Interviewer: Two sequences open this discussion. The target is the bacterial large ribosomal subunit protein uL18: MTKNINRKYKVSNKIKAVSKKPRLVVFRSNKEIYAQIVDIDGKILASASSLKTSGKNKTLAAKDVGVYLAEQAKSKKITDIVFDRRCYKYHGRIAALAEGARSAGLNF
The starting binder is an antibody Fv, heavy chain and then light chain, each numbered straight along its own sequence: VH: EVQLQQSGPGLVKPSQTLSLTCAISGDSISSDGQSWNWIRQSPSRGLEWLGRTFPYSPRLNDYAVSVKSRITINPDTSKNQFSLQLNSVTPEDTAVYYCARLLIKIDPVIGGIFLDVWGQGTMVTVSS VL: QAVVTQPASVSGSPGQSITISCTGTSSDVLSYNFLSWYQQHPGKAPKLIIYEASKRPSGISYRFSGSKSGNTASLTISGLQAEDEANYYCSSIAGGVSFGGGTKVTVL

Folding the sequences together gives this model.
Amino acid sequence: MTKNINRKYKVSNKIKAVSKKPRLVVFRSNKEIYAQIVDIDGKILASASSLKTSGKNKTLAAKDVGVYLAEQAKSKKITDIVFDRRCYKYHGRIAALAEGARSAGLNF
Amino acid sequence: EVQLQQSGPGLVKPSQTLSLTCAISGDSISSDGQSWNWIRQSPSRGLEWLGRTFPYSPRLNDYAVSVKSRITINPDTSKNQFSLQLNSVTPEDTAVYYCARLLIKIDPVIGGIFLDVWGQGTMVTVSS
Amino acid sequence: QAVVTQPASVSGSPGQSITISCTGTSSDVLSYNFLSWYQQHPGKAPKLIIYEASKRPSGISYRFSGSKSGNTASLTISGLQAEDEANYYCSSIAGGVSFGGGTKVTVL
């Protein structure tokens, strides 16, 4: 439990120290995946969740969230971001979300 | 109500550049949640998406692989219109060309993406 | 390369129901949110009739319905009328736009 909190804190702090780009921050539960793009000041620039996706496995739904988030972001002038996986490992649904976002034109 | 009005020549000689313009009324080309697309249609290829612009930066433009080396889509925000240029045309580029708005429903939950408004179409023939 | 496939033609008698299929590939699985259908009469531009797999824009008849099961989308036209004779295209959007080959509907 403490290890996951420390990992999340370490990854997020490193990103903030290095980049002024907006951050794509991922949140995951057993059922759903959510993501937000936030600026350096914490303002939410774009968001998406899997709540309305249906009939797909969780990995495909995560990819759809990534695609939709990228489309929303591009329609608002945002293409260059830093991916913030928080405390999650970069595989499974997290990797699928990132793949969706890249395939739809986000740069990271 | 958004409307799209196309203009441009209907006949182009091989090796020349095809150039079309789409004028937008009823909304700004720069409004959030939209991208501005060119699509063509021929009997041999059906509907074929060519590309789109997000009128903020050329780096945001998406182009179909089949035409990526020859296509440019340029917004003109002061005139509220966008253009298509397709270089080095051949008779295979003969088609009806459409402009269309792609609407991205902005929503904290995943929303829809669809082409809701289309121009009237421009028949372009590539022939000597 | 085609992301989605449709039958070339479907026919029916006035008053009957017809269904047009649209099938994705194993590598490009169809998504509810990115799936739309377009009707095109000869000499006219395509017109959006279904978005988000099953929703109708304002002004589109209840006779048109859409659904998705697995990797196959369906457009059903009930109470078939002469004016329904047209080409119908499904579309899948993920970064770029893919169209099916179109289905010619003939009213007998």
Where on the target does the binder sit?

Designer: On a surface built from two helical stretches, roughly target L60 to Y68 and E71 to S75, with the short strand S47 to S49 and the neighbouring loops beside them. It is a mixed surface: greasy patches around V67 and Y68, acidic D64 and E71, and several lysines, including K52, K74 and K77. The heavy chain covers most of it through CDR-H2 and CDR-H3, while light-chain CDR-L1 reaches L60, D64 and V67. Nothing here has been measured in a lab; the structures are modelled, and each effect is called from how a structure prediction model rates the interface.

Interviewer: Start with heavy-chain L60A, in CDR-H2. In the template, L60 packs against target K74, K77 and T79, and its backbone hydrogen-bonds to K74. For binding to the target, is the L60A variant an upgrade or a downgrade?

Designer: A downgrade, and a large one, by prediction. The template stays as it is. The model finds no placement of this variant that it trusts, so there are no new contacts to read. The likely reason is size: alanine offers far less greasy surface to lay against the lysine side chains and T79.

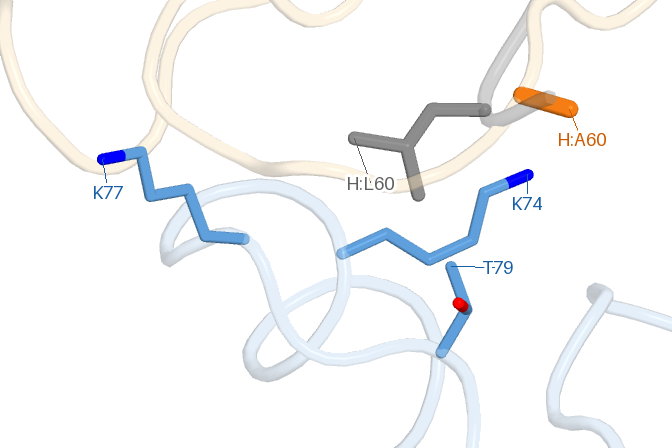
Heavy-chain L60A laid onto the template's pose, with the old side chain in gray, the new one in orange and target K74, K77 and T79 in blue. Dashes in these pictures mark polar contacts in a single prediction; only those that persist from model to model count as bonds in the text.

Interviewer: Heavy-chain Y56 is also in CDR-H2. Its side chain hydrogen-bonds to the backbone of target S75, and it packs on target K77. Gain, loss or no change from Y56W?

Designer: A predicted loss, plain rather than large, so Y56 stays. Again the modelled complex is too uncertain to show what tryptophan would touch. Tryptophan keeps the aromatic character but is bulkier and lacks tyrosine's hydroxyl, which may be why it fits less well here.

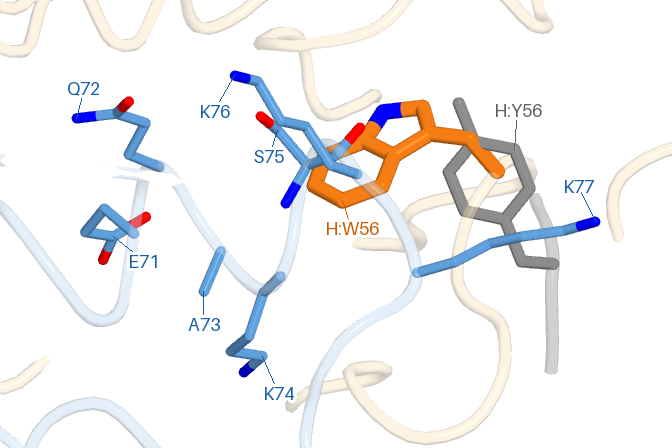
Heavy-chain Y56W laid onto the template's pose, with target E71 to K77 drawn.

Interviewer: Now the light chain. S31, in CDR-L1, hydrogen-bonds to target K56 and D64. Could you give me your best estimate of whether S31A strengthens, weakens or preserves binding to the target?

Designer: Weakens, by this estimate, and plainly. The template is unchanged. No reliable pose comes out for the variant, but alanine's side chain cannot hydrogen-bond, so losing serine's polar contacts with K56 and D64 is a reasonable inference.

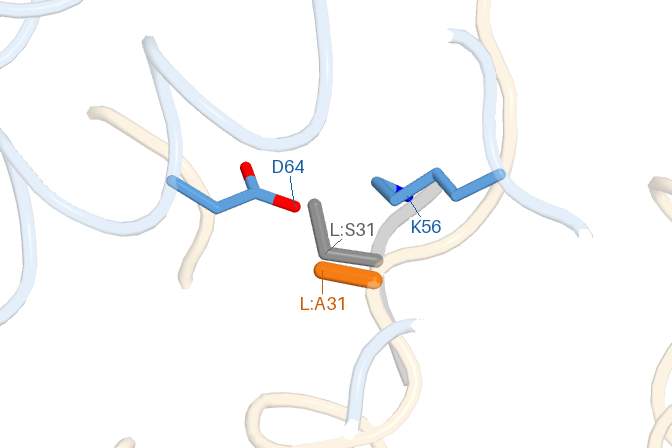
Light-chain S31A, with target K56 and D64 drawn.

Interviewer: Heavy-chain I106 sits in CDR-H3 and packs on target Q72. For binding to the target, is the I106L variant an upgrade or a downgrade?

Designer: Neither; the prediction is a sideways move, and the template keeps I106. Leucine packs on the same Q72. The two side chains are equally greasy and equal in size, which probably explains why so little changes.

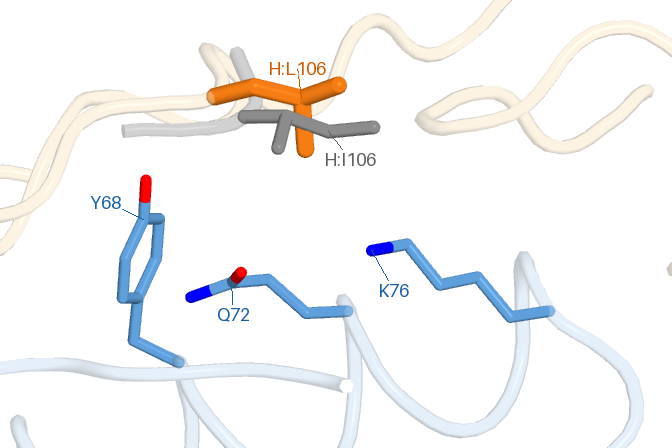
Heavy-chain I106L, with target Y68, Q72 and K76 drawn.

Interviewer: Heavy-chain D32, in CDR-H1, lies at the rim, only grazing target S75 and K76. Gain, loss or no change from D32R?

Designer: Loss, and the model expects a large one. D32 remains in the template. The variant's own contacts can't be read with confidence. The mutation swaps a negative charge for a positive one beside a lysine, so repulsion is the likely problem.

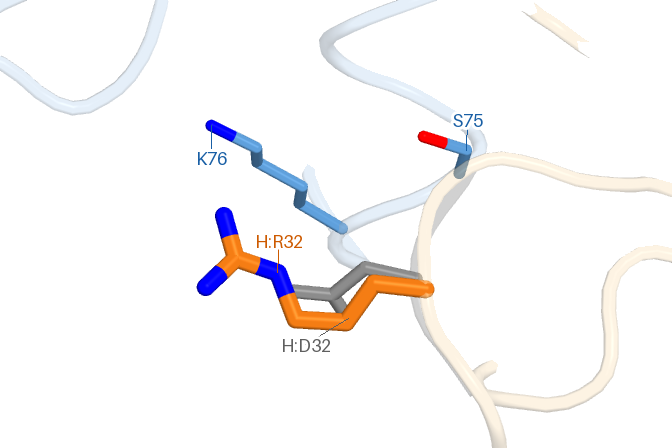
Heavy-chain D32R laid onto the template's pose, with target S75 and K76 drawn.

Interviewer: What about a neutral replacement at the same place, D32S? The starting contact is the same light touch on target S75 and K76. Could you give me your best estimate of whether it strengthens, weakens or preserves binding to the target?

Designer: Weakens, by this estimate, though less severely than arginine does. The template holds. The pose is again unclear. Taken together, the two variants suggest that a negative charge is useful near this lysine-rich edge, even without a firm contact: serine removes it, and arginine reverses it.

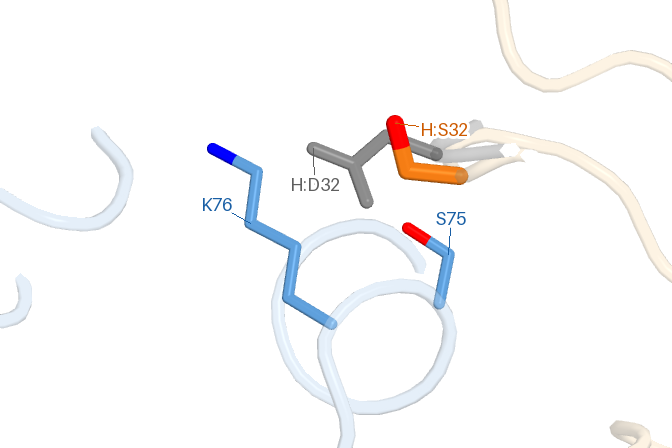
Heavy-chain D32S, with target S75 and K76 drawn.

Interviewer: Back to heavy-chain Y56, with its hydrogen bond to the backbone of target S75 and its packing on K77. For binding to the target, is the Y56R variant an upgrade or a downgrade?

Designer: A downgrade, predicted to be large, so tyrosine stays. The model can't settle on where the variant sits. Arginine gives up the aromatic ring and adds positive charge close to K77, which probably makes it a poorer choice than tryptophan.

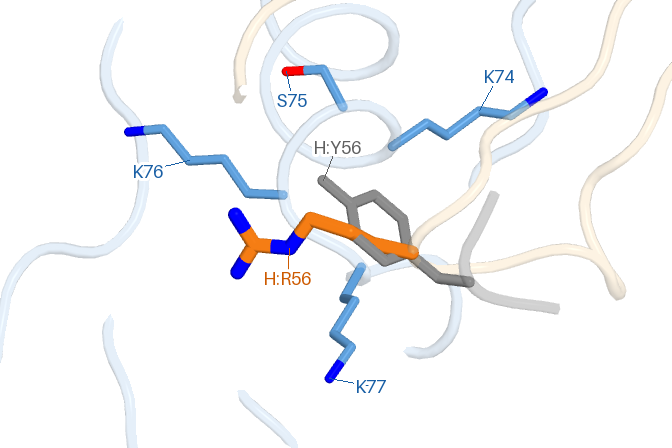
Heavy-chain Y56R laid onto the template's pose, with target K74, S75, K76 and K77 drawn.

Interviewer: Heavy-chain I110 is deep in CDR-H3. It packs on target T53, D64 and Y68, and its backbone pairs with the backbone of S49. Gain, loss or no change from I110Q?

Designer: No change, as far as the model can tell, and the template keeps isoleucine. The contacts do shift. Q110 packs on target K52 instead, and the backbone bonds from heavy-chain D107 to Y68 and from P108 to S49 disappear, as does V109's packing on K52. In return, heavy-chain G33 pairs with the backbone of S75, and R59 hydrogen-bonds to T79. These gains may offset the losses.

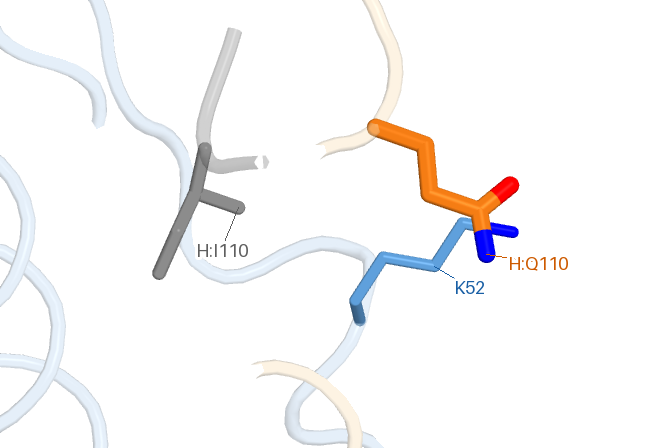
Heavy-chain I110Q, with the old binder laid onto the new pose and target K52 drawn.

Interviewer: Light-chain S31 again, hydrogen-bonded to target K56 and D64. Could you give me your best estimate of whether S31Y strengthens, weakens or preserves binding to the target?

Designer: Weakens, by this estimate, to a plain degree. Serine stays in the template. No dependable contacts emerge for the variant. Tyrosine still carries a hydroxyl, so polarity alone doesn't account for the result; its much larger size is the likelier difficulty.

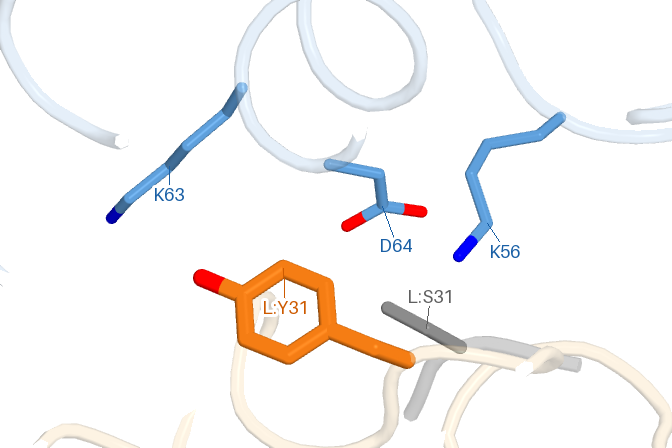
Light-chain S31Y, with target K56, K63 and D64 drawn.

Interviewer: Heavy-chain F54, in CDR-H2, lays its ring against target K74 and S75. For binding to the target, is the F54A variant an upgrade or a downgrade?

Designer: A downgrade, by a plain margin in the prediction. The template keeps F54. The modelled pose is too doubtful to interpret, but alanine removes the whole aromatic ring, and with it most of the surface that covered K74 and S75.

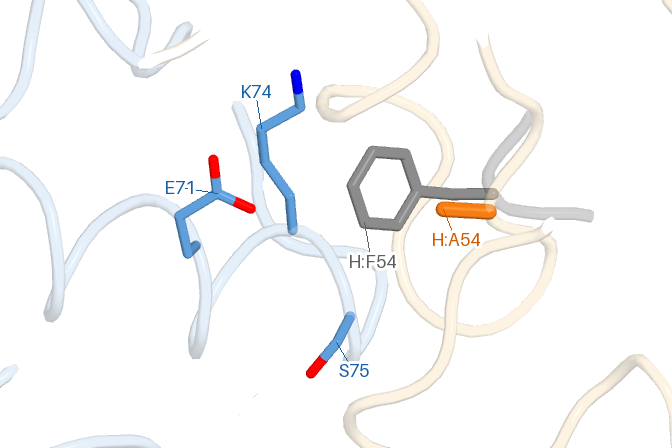
Heavy-chain F54A laid onto the template's pose, with target E71, K74 and S75 drawn.

Interviewer: Heavy-chain I113, towards the end of CDR-H3, packs on target Y68 and E71. Gain, loss or no change from I113V?

Designer: Loss, a plain one by prediction, and I113 is retained. The model gives no firm view of valine's contacts. Valine is just as greasy but one carbon smaller, so the inference is that this spot beside Y68 needs isoleucine's fuller bulk.

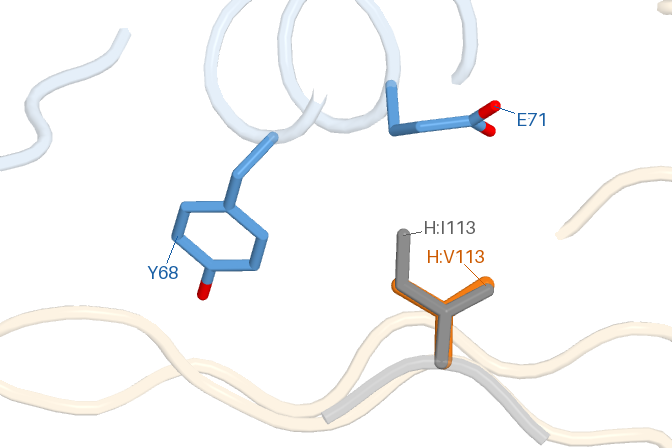
Heavy-chain I113V, with target Y68 and E71 drawn.

Interviewer: Heavy-chain I106 returns, still packing on target Q72, this time with proline in its place. Could you give me your best estimate of whether I106P strengthens, weakens or preserves binding to the target?

Designer: Strengthens, by this estimate, and by a large margin. I106P goes into the template. Proline itself touches less, just grazing target Y68, but its neighbours rearrange. Heavy-chain I104 now packs on Y68 too, and V109 takes up the backbone pairing with S49 that P108 and I110 give up. V109 also loses its packing on K52. Since leucine changed nothing here, the benefit probably comes from proline's stiffer backbone reshaping the loop, not from its side chain's own contacts.

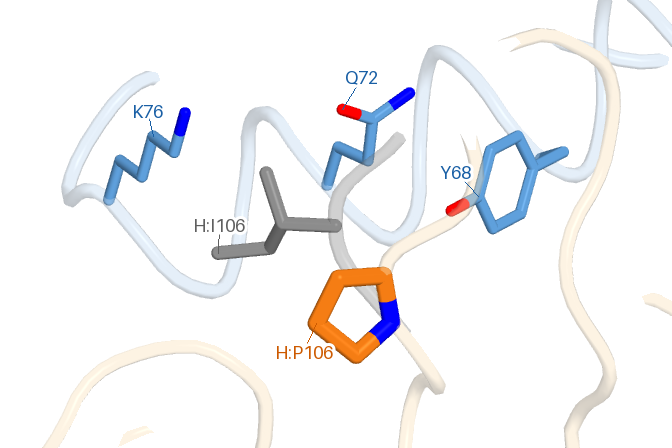
Heavy-chain I106P, with target Y68, Q72 and K76 drawn.

Interviewer: On this new template, light-chain S31 hydrogen-bonds to target D64 only. For binding to the target, is the S31Y variant an upgrade or a downgrade this time?

Designer: Still a downgrade, plainly so in the prediction, and the template keeps S31. Here the new contacts are visible: Y31 packs on D64 but loses the hydrogen bond, and heavy-chain I110 no longer packs on target S49 and V65. The larger side chain seems to cost more than it adds, in keeping with the earlier result.

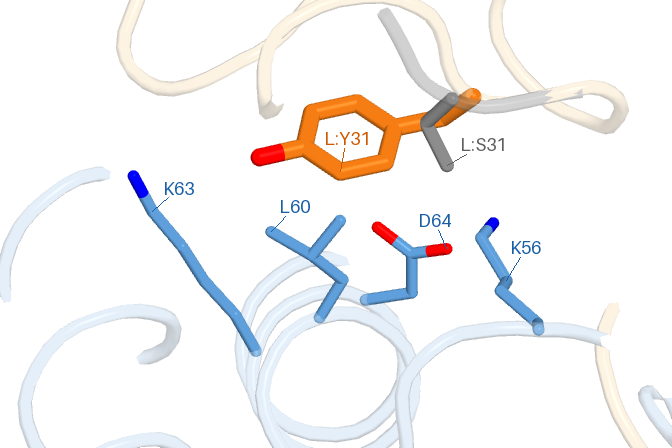
Light-chain S31Y on the template carrying I106P, with target K56, L60, K63 and D64 drawn.

Interviewer: Heavy-chain Q34, in CDR-H1, makes only slight contact with target S75. Gain, loss or no change from Q34N?

Designer: Loss, by prediction, and a plain one. Q34 remains. N34 has the same faint contact with S75, so the contacts don't explain the result. Asparagine has the same chemistry on a shorter side chain, and nothing here shows why that matters.

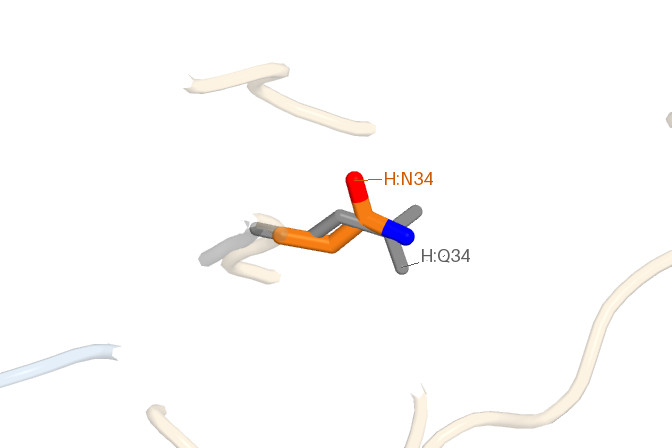
Heavy-chain Q34N, with no target residue close enough to be drawn.

Interviewer: Light-chain I93, in CDR-L3, has no lasting contact with the target. Could you give me your best estimate of whether I93R strengthens, weakens or preserves binding to the target?

Designer: Strengthens, by this estimate, to a plain degree, and the template now carries I93R beside I106P. R93 forms a salt bridge with target E71, so opposite charges meeting is the likely reason. Other contacts move as well. Heavy-chain R52 gains a hydrogen bond to the backbone of A104, R59 packs on T79, and V109 packs on S49. Against that, I110 loses its packing on S49, and G111 loses its backbone bond to Y68.

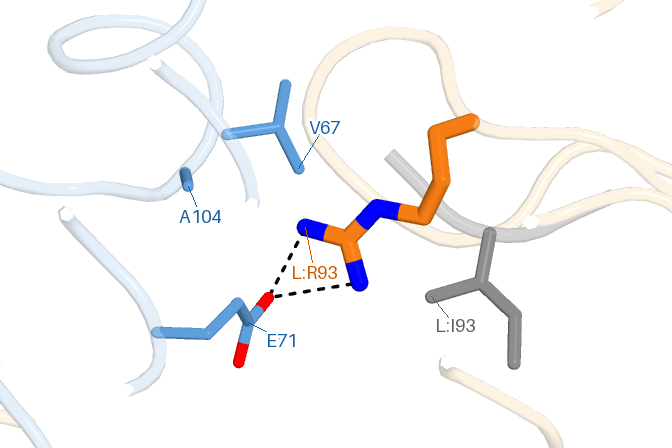
Light-chain I93R, with target V67, E71 and A104 drawn.

Interviewer: Next door, light-chain A94 doesn't steadily touch the target either. For binding to the target, is the A94S variant an upgrade or a downgrade?

Designer: Neither; it is modelled as a sideways move, and alanine stays. S94 makes no steady contact either, so a small change that reaches nothing on the target probably has little to act on.

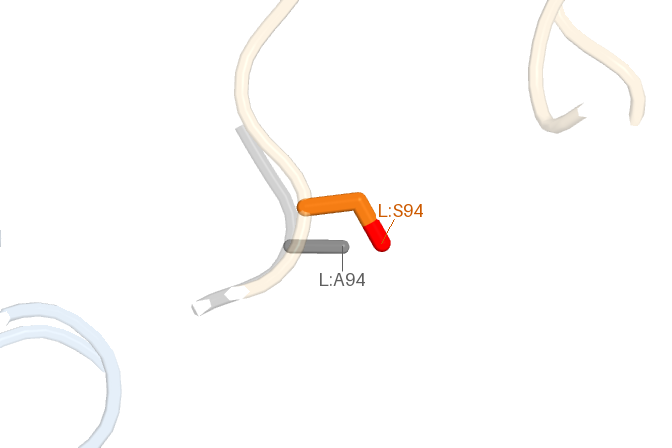
Light-chain A94S, with no target residue close enough to be drawn.

Interviewer: Which design stands as the best overall?

Designer: The template carrying heavy-chain I106P and light-chain I93R. It is predicted to bind far better than the starting design, though whether it really binds is unknown. Its sequence: VH: EVQLQQSGPGLVKPSQTLSLTCAISGDSISSDGQSWNWIRQSPSRGLEWLGRTFPYSPRLNDYAVSVKSRITINPDTSKNQFSLQLNSVTPEDTAVYYCARLLIKPDPVIGGIFLDVWGQGTMVTVSS VL: QAVVTQPASVSGSPGQSITISCTGTSSDVLSYNFLSWYQQHPGKAPKLIIYEASKRPSGISYRFSGSKSGNTASLTISGLQAEDEANYYCSSRAGGVSFGGGTKVTVL

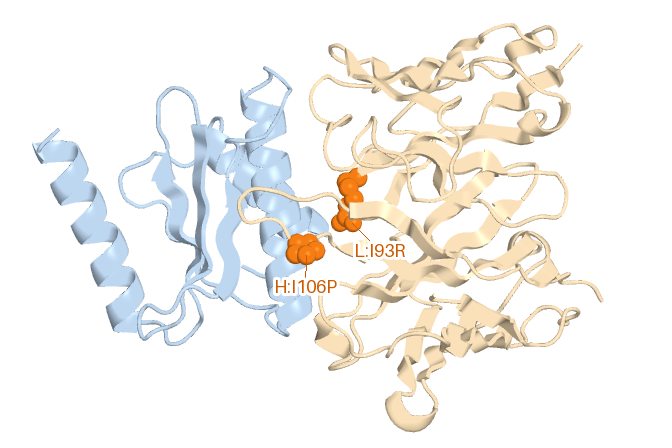
The whole complex, with the target in pale blue, the binder in pale orange and the side chains that differ from the start as orange spheres.

Interviewer: So what does this target want from a binder?

Designer: Going by the predictions, it wants greasy bulk over the lysine side chains and Y68. In heavy-chain CDR-H2, that favors leucine at 60 and an aromatic ring at 54, since alanine does worse at both. Position 56 favors tyrosine over tryptophan or arginine. In CDR-H3, I113 favors its full size, whereas I110 tolerates glutamine, at least in the starting design.

Charge should complement the surface. The predictions favor an acid at heavy-chain 32, near K76, and an arginine at light-chain 93, facing E71. Heavy-chain R52 also bridges E71, and D62 bridges K74; neither was varied, so their importance is only inferred.

Light-chain S31 favors staying small and polar: alanine and tyrosine both do worse. Loop shape counts too, as proline at heavy-chain 106 brings the largest predicted gain while leucine brings none. Q34 is best left alone, for reasons the contacts don't reveal.

What to avoid is extra positive charge near K76 and K77, trimming the greasy side chains at 54, 60 and 113, and crowding the light chain beside D64.